Target, an actinomycete protein of the antibiotic biosynthesis monooxygenase family: MGVDVYTVIANYRAAPGRGEDVAVALKPHIRATRDEPGCVGFTVNRSIEDPDVFALYEEYLDKAAFKSHVDSAHYQKYVIGEVRPLLRERSVSFYRTVEP

Starting nanobody, numbered sequentially rather than by an antibody scheme: QVQLVESGGGLVQPGGSLRLSCAASGIIFSINDGGWYRQAPGKQRELVARSTDSGVLYYADSVKGRFTISRDNDKSTVYLQMNSLKPEDTAVYYCNIDNPYETGRWGPDSWGQGTQVTVSS

Predicted starting complex, target first:
Amino acid sequence: MGVDVYTVIANYRAAPGRGEDVAVALKPHIRATRDEPGCVGFTVNRSIEDPDVFALYEEYLDKAAFKSHVDSAHYQKYVIGEVRPLLRERSVSFYRTVEP
Amino acid sequence: QVQLVESGGGLVQPGGSLRLSCAASGIIFSINDGGWYRQAPGKQRELVARSTDSGVLYYADSVKGRFTISRDNDKSTVYLQMNSLKPEDTAVYYCNIDNPYETGRWGPDSWGQGTQVTVSS
Repeated sequence: MGVDVYTVIANYRAAPGRGEDVAVALKPHIRATRDEPGCVGFTVNRSIEDPDVFALYEEYLDKAAFKSHVDSAHYQKYVIGEVRPLLRERSVSFYRTVEP
Repeated sequence: QVQLVESGGGLVQPGGSLRLSCAASGIIFSINDGGWYRQAPGKQRELVARSTDSGVLYYADSVKGRFTISRDNDKSTVYLQMNSLKPEDTAVYYCNIDNPYETGRWGPDSWGQGTQVTVSS
């Protein structure tokens, strides 16, 4: 399992009341992402306090593996095509694991 | 804060052409990814075309062969050439520009006003 992983943390806030639509759209994306050869882990978490809020924890072998994820058909279909129009806010940031 | 300005919309007859532009105003950054969405009255916003530094990654089936997305990174501008326009292309068109490989935030006003395209005889 990747000692030197490229970690991506994303946070989504859906338009009010649209969290379930986001969750539904993300399910096939989660499955497809986990099947990518360069994906070490991919977890989508829904806020306990606000059902329109999500935190995504993503691990890839390297930056090139993340680029392949962004360029994938399932990213374009589900994230760009279906999820992004439903979002009020989103953020992304990048990390290395301190202690693998 | 960077704001996106869509332009180039208008009223055209079926079969006509329009070229849409999307430019960043304010602080100008390199464009890695650019996309066009549209929203017709009473419908959800839908992705029309998308380009990244790896190439054109997406066209909606309804526009393939008729629309072409392109980029001018020196001008921080994304274009949508729309040929053979049909009444069903009538919508407000919105652009989206980002760099997915840099830390960033999108807020509630990340969608601009858009540019109206009306195809009618």

The site combined a helical face of the target, including Phe66, Lys67, Asp71, Gln76, Ile80 and Arg84, with a strand running through Arg90 and Val92. The nanobody's CDR2 and framework met the helices, while CDR3 reached both surfaces. All structures and outcomes here were computed, and none was tested experimentally.

## Design 1

W106Y changed a CDR3 tryptophan that packed on target Arg90 and shared a backbone hydrogen bond with it. Given this edit, the binder was predicted to bind better, making it the current lead. Tyrosine preserved both interactions, so the contacts left the gain unexplained.

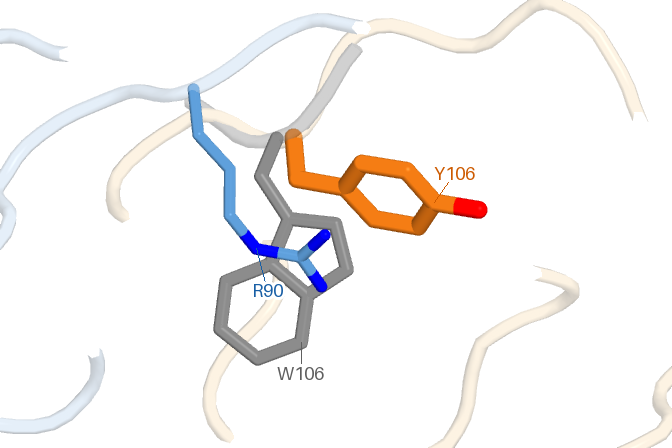
W106Y beside target Arg90, with the old side chain gray, the new one orange and the target blue. Only one of the repeated predictions is pictured each time, with dashes for its possible hydrogen bonds; the text goes by what most predictions agree on, which may be fewer bonds.

## Design 2

Y58F and G107D altered a CDR2 tyrosine with no consistent contact and a CDR3 glycine grazing target Arg88 and Glu89. Once they were introduced, the modelled interaction weakened. Phe58 reached target Asp71, Ser72, Ala73 and Gln76, and Asp107 met Arg88. However, binder Asn96 and Trp111 both let go of target Arg84, perhaps outweighing those gains.

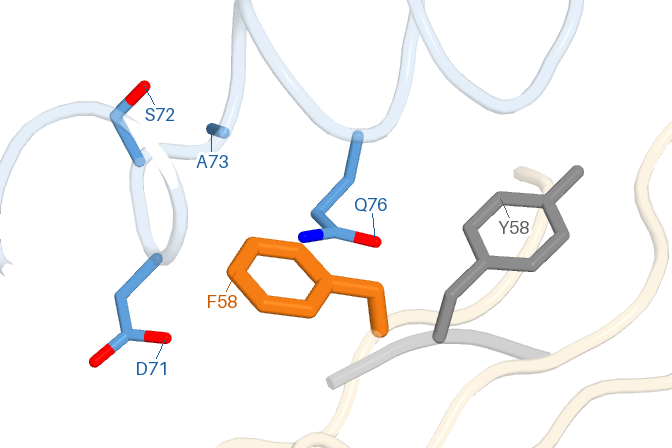
Y58F with target Asp71, Ser72, Ala73 and Gln76.

## Design 3

R50L replaced a CDR2 arginine lying on target Ile80 near Arg84, and T103W a CDR3 threonine touching target Ser93. Against the current lead, the pair lost heavily on predicted binding. Leucine packed on Gln76 and Ile80, while tryptophan moved to Phe94. Removing a like-charge pairing looked harmless, and the contacts offered no clear cause.

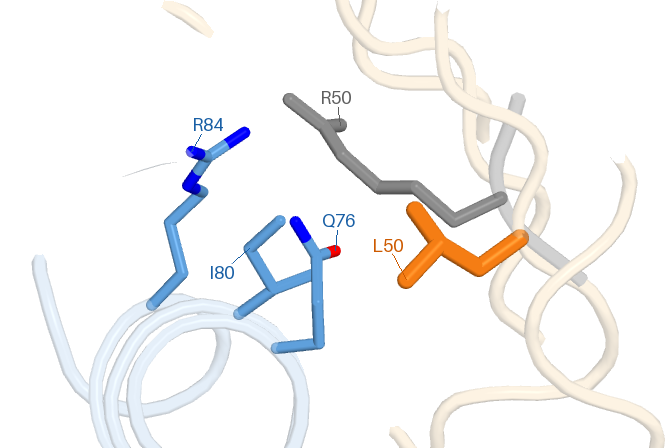
R50L with target Gln76, Ile80 and Arg84.

## Design 4

Y101F removed the hydroxyl from a CDR3 ring resting on target Phe66, Lys67 and Val70. What it did, basically, was leave predicted binding as it was. The ring kept all three partners, suggesting that the hydroxyl was dispensable. Elsewhere, binder Val56 met target Asp71, and binder Asp53 lost its salt bridge to Lys67.

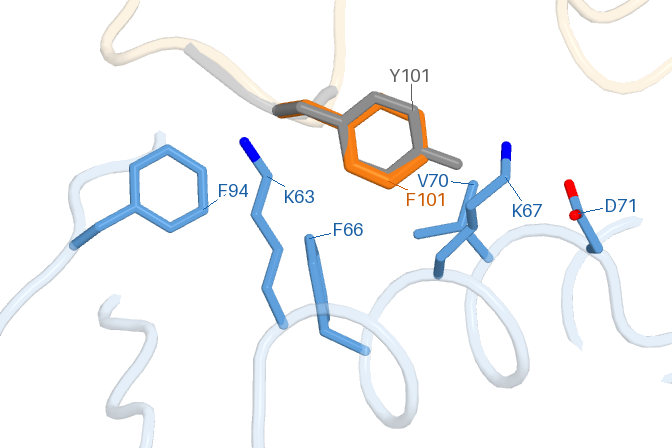
Y101F among target Lys63, Phe66, Lys67, Val70, Asp71 and Phe94.

## Design 5

N96E, Y101W and G104H changed three CDR3 residues: the asparagine hydrogen-bonded to target Arg84, the ring on Phe66, Lys67 and Val70, and the glycine paired with Val92's backbone. With these, the binder was expected to bind worse. Glu96 formed salt bridges to Arg84 and Arg90, and His104 retained the pairing, but Trp101 touched only Lys67. Lost hydrophobic packing may have outweighed the new charge pairs.

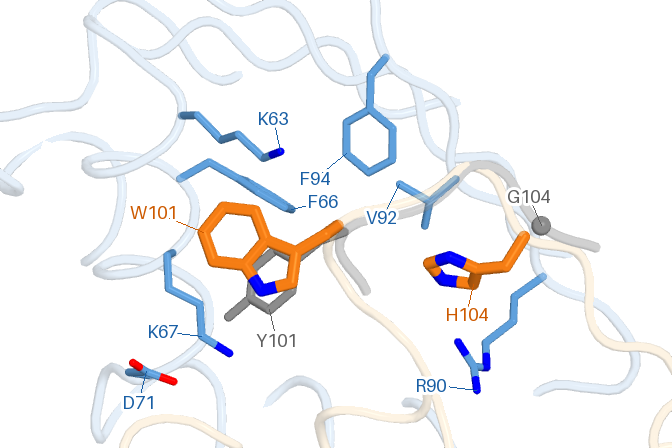
Y101W and G104H with target Lys63, Phe66, Lys67, Asp71, Arg90, Val92 and Phe94.

## Design 6

S54N altered a CDR2 serine hydrogen-bonded to target Lys67, while N96E and Y106Q replaced partners of Arg84 and Arg90. With all three in place, the computed interaction weakened. Asn54 bonded to Asp71 instead, and Gln106 shifted its backbone bond to Arg88. Glu96 found no lasting partner, so its earlier salt bridges apparently depended on context.

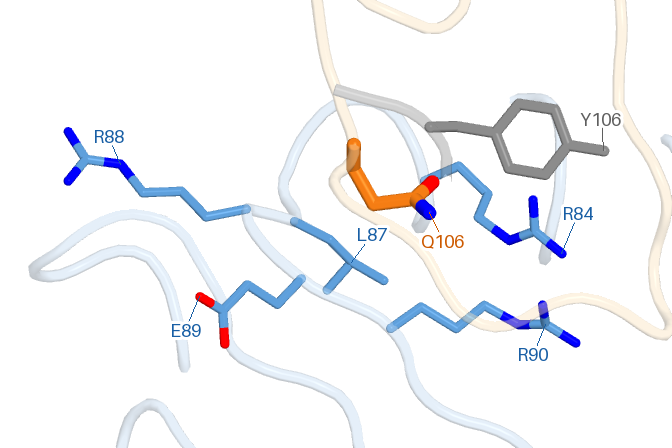
Y106Q with target Arg84 and Leu87 through Arg90, the old binder superimposed on the new pose.

## Design 7

R50Q, Y101W and Y106R replaced side chains on target Ile80, the Phe66 patch and Arg90, respectively. The current lead likely beat this combination on binding. Gln50 stayed on Ile80, and Trp101 touched Lys63, Phe66 and Lys67. Arg106 kept its backbone bond but put a positive charge beside Arg90, a plausible penalty alongside two lost contacts with target Arg84.

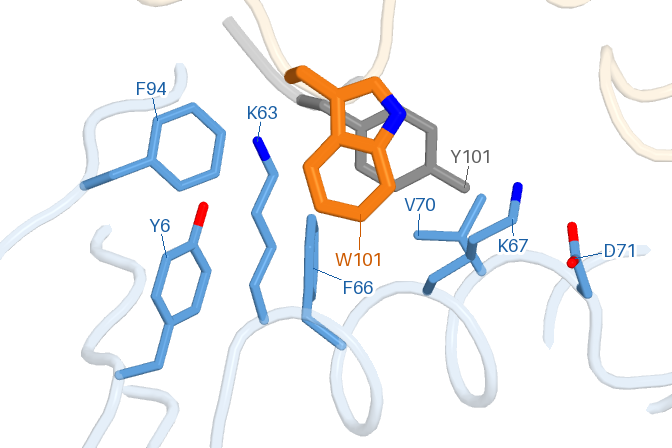
Y101W among target Tyr6, Lys63, Phe66, Lys67, Val70, Asp71 and Phe94.

## Design 8

Y58F and G104E changed the unengaged CDR2 tyrosine and the glycine paired with target Val92. Their effect was to reduce predicted binding sharply. Phe58 packed on Ala73 and Gln76, while Glu104 kept the backbone bond without finding a charged partner. Binder Asp98 lost its salt bridge to target Arg90 and binder Trp111 left Arg84, which may have contributed.

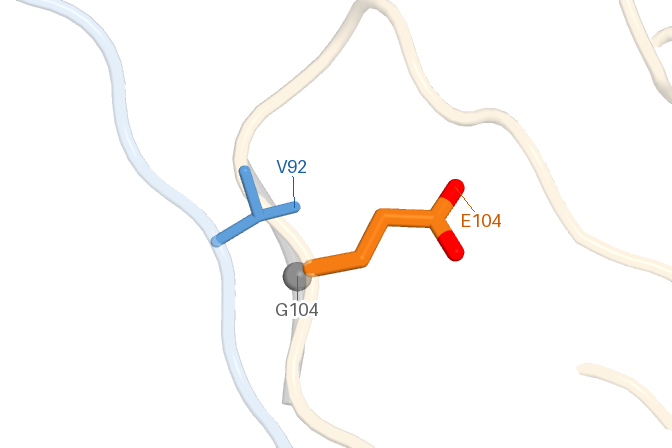
G104E beside target Val92.

## Design 9

Y101F and T103S trimmed the residues on the target's Phe66 patch and Ser93. Carrying both, the binder was predicted to bind about as before. Phe101 exchanged Val70 for Lys63, and Ser103 stayed on Ser93. The same Asp98 and Trp111 contacts disappeared here, so their loss alone could hardly explain the previous drop.

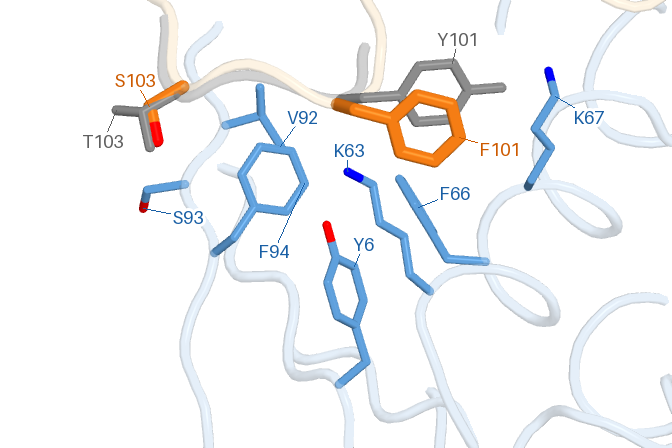
Y101F and T103S with target Tyr6, Lys63, Phe66, Lys67, Val92, Ser93 and Phe94.

## Design 10

R50K, T103S and Y106M altered the residues against target Ile80, Ser93 and Arg90. Once they went in, the modelled interaction weakened greatly. All three retained their partners, but framework Tyr37 lost its hydrogen bond to Ile80's backbone. T103S had just been tolerated, casting suspicion on the loss of arginine's guanidinium or tyrosine's ring.

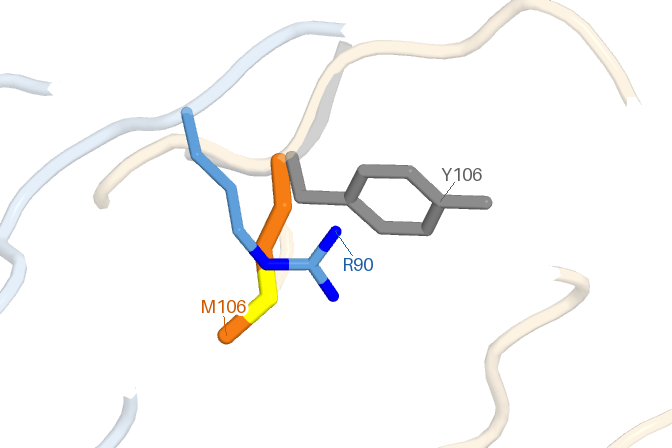
Y106M beside target Arg90.

## Design 11

R50G and Y101R replaced the arginine on target Ile80 and the ring on Phe66, Lys67 and Val70. Against the current lead, they lost badly on predicted binding. Neither new residue held a contact. Glycine had no side chain to cover Ile80, and arginine probably suited a hydrophobic patch bordered by lysines poorly.

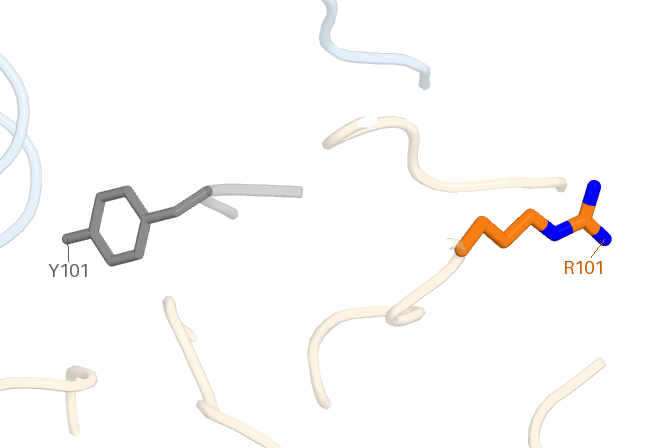
Y101R, with the old binder superimposed on the new pose.

## Design 12

R50L and G107A changed the arginine on target Ile80 and the glycine skimming Arg88 and Glu89. What they did was cut expected binding severely. Leu50 still touched Ile80, Ala107 remained peripheral, and binder Asp109 and Trp111 gained bonds to the target backbone. The contacts did not explain the drop, although R50L was common to this design and design 3.

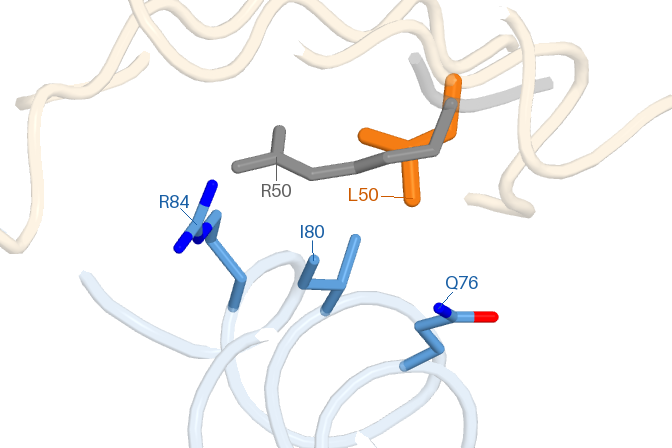
R50L with target Gln76, Ile80 and Arg84.

## Design 13

Y58F, Y101F and G104E combined changes to the free CDR2 tyrosine, the ring on target Phe66 and the glycine paired with Val92. So equipped, the binder was predicted to bind better, and it became the current lead.

The pose shifted. Phe58 packed on target Gln76 and Lys77, Phe101 on Lys63, Phe66, Lys67 and Phe94, and Glu104 paired with Arg90's backbone. Binder Thr52 and Val56 also reached Asp71. Only Y101F, neutral alone, distinguished this from design 8, suggesting that the edits cooperated to reseat CDR3.

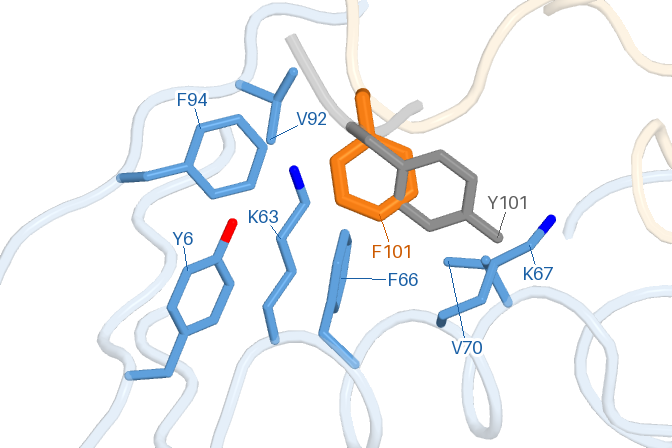
Y101F among target Tyr6, Lys63, Phe66, Lys67, Val70, Val92 and Phe94.

## Design 14

T103W enlarged a threonine that now touched target Ser91 and hydrogen-bonded to Val92's backbone. Once it was introduced, the predicted interaction weakened. Tryptophan packed on Glu89 and Ser91 and bonded to Glu89, but gave up Val92. A small hydroxyl-bearing residue probably fitted the strand better.

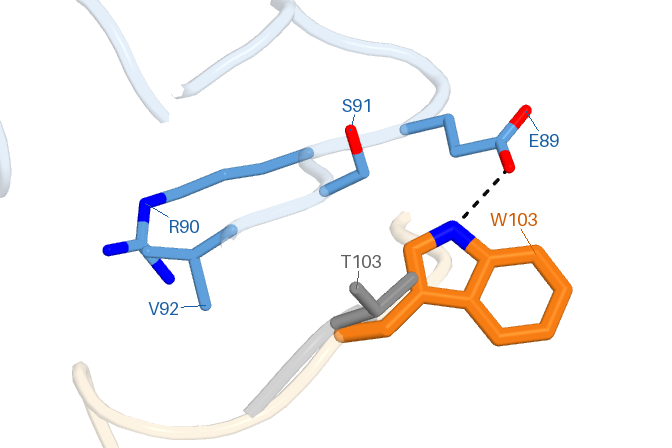
T103W along target Glu89, Arg90, Ser91 and Val92.

## Design 15

D53S and G107D replaced a CDR2 aspartate salt-bridged to target Lys67 and the glycine brushing Arg88. Against the current lead, the pair likely won on binding, and both were carried forward. Ser53 hydrogen-bonded to Lys67, while CDR1 Asp33 took over the salt bridge. Asp107 made no persistent contact. Less crowding of negative charge near target Asp71 may have helped, though neither edit was isolated.

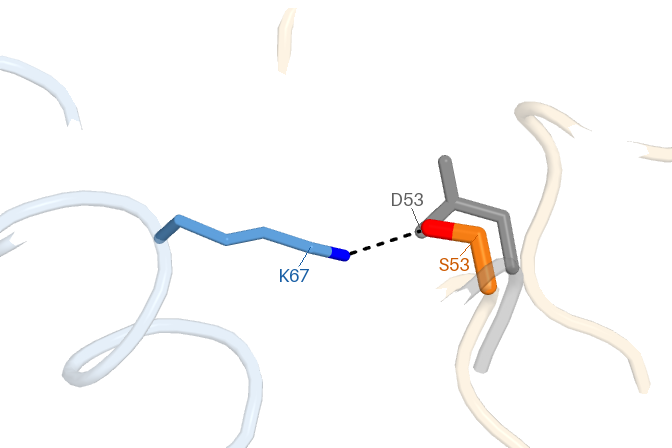
D53S beside target Lys67.

## Design 16

D33E, R50H and F101Y changed that new partner of target Lys67, the arginine on Gln76 and Ile80, and the ring between Lys63, Phe66, Lys67 and Phe94. Together they reduced computed binding markedly. His50 kept Ile80 and a hydrogen bond to Gln76, but binder Glu33, Ser53 and Tyr101 all lacked contact with Lys67. Abandoning that lysine, while Glu33 remained near acidic Asp71, was a plausible cause.

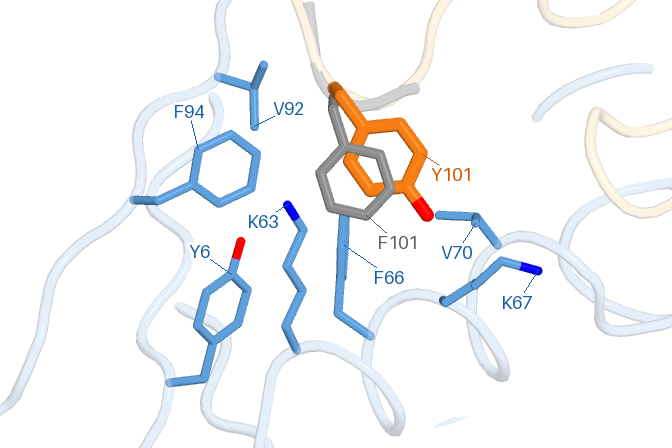
F101Y among target Tyr6, Lys63, Phe66, Lys67, Val70, Val92 and Phe94.

## Design 17

E102P replaced a CDR3 glutamate whose backbone hydrogen-bonded to target Arg90. Given proline here, the binder was expected to bind far worse. The pose moved, Pro102 packed on Phe94, and both this position and binder Pro100 lost their bonds to Arg90. Proline's constrained backbone probably disrupted the loop's fit.

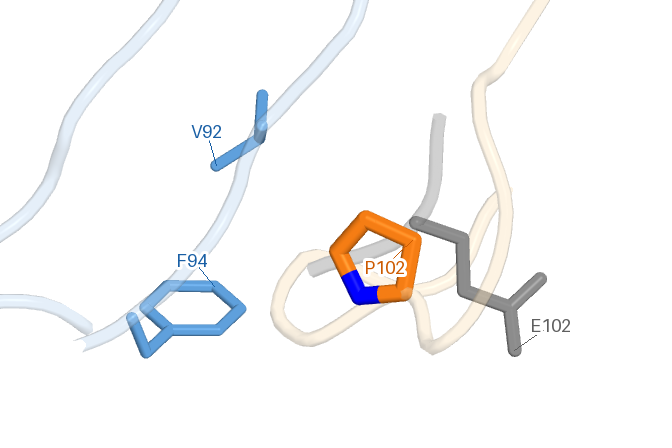
E102P with target Val92 and Phe94.

## What the target wanted

The best was design 15, carrying D53S, Y58F, Y101F, G104E, W106Y and G107D. Its interface was confidently modelled, and its predicted binding far exceeded the start's.

Final sequence: QVQLVESGGGLVQPGGSLRLSCAASGIIFSINDGGWYRQAPGKQRELVARSTSSGVLFYADSVKGRFTISRDNDKSTVYLQMNSLKPEDTAVYYCNIDNPFETERYDPDSWGQGTQVTVSS

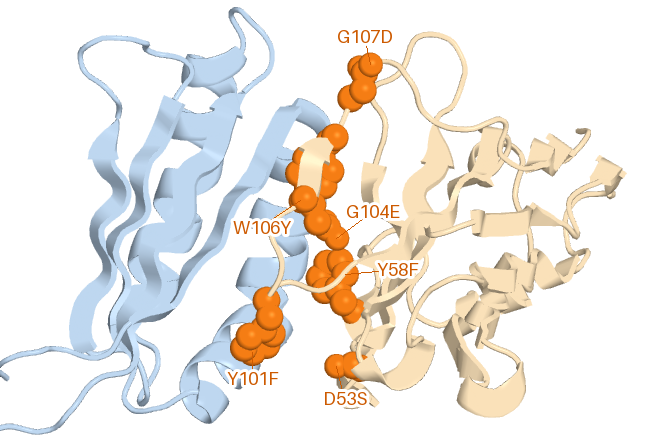
The final complex, with the target pale blue, the binder pale orange and changed side chains as orange spheres.

Along the helices, the predictions favored phenylalanine at binder 101 against target Phe66 and Phe94, together with Phe58 on Ala73, Gln76 and Lys77. Binder Asp33 and Ser53 held target Lys67, while framework Tyr37 and Leu47 covered Ile80. Arg50 was worth keeping despite its proximity to target Arg84: every replacement fared worse, though always alongside other edits.

Along the strand, they favored backbone pairing from binder 104 and 106, a small hydroxyl side chain at 103 and tyrosine at 106, with acidic Asp98 and Glu104 meeting target Arg84. They argued against proline at 102 and tryptophan at 103 and, less directly, against positive charge at 101 or 106. Extra contacts alone were a poor guide, and an edit's predicted value could reverse with the edits accompanying it.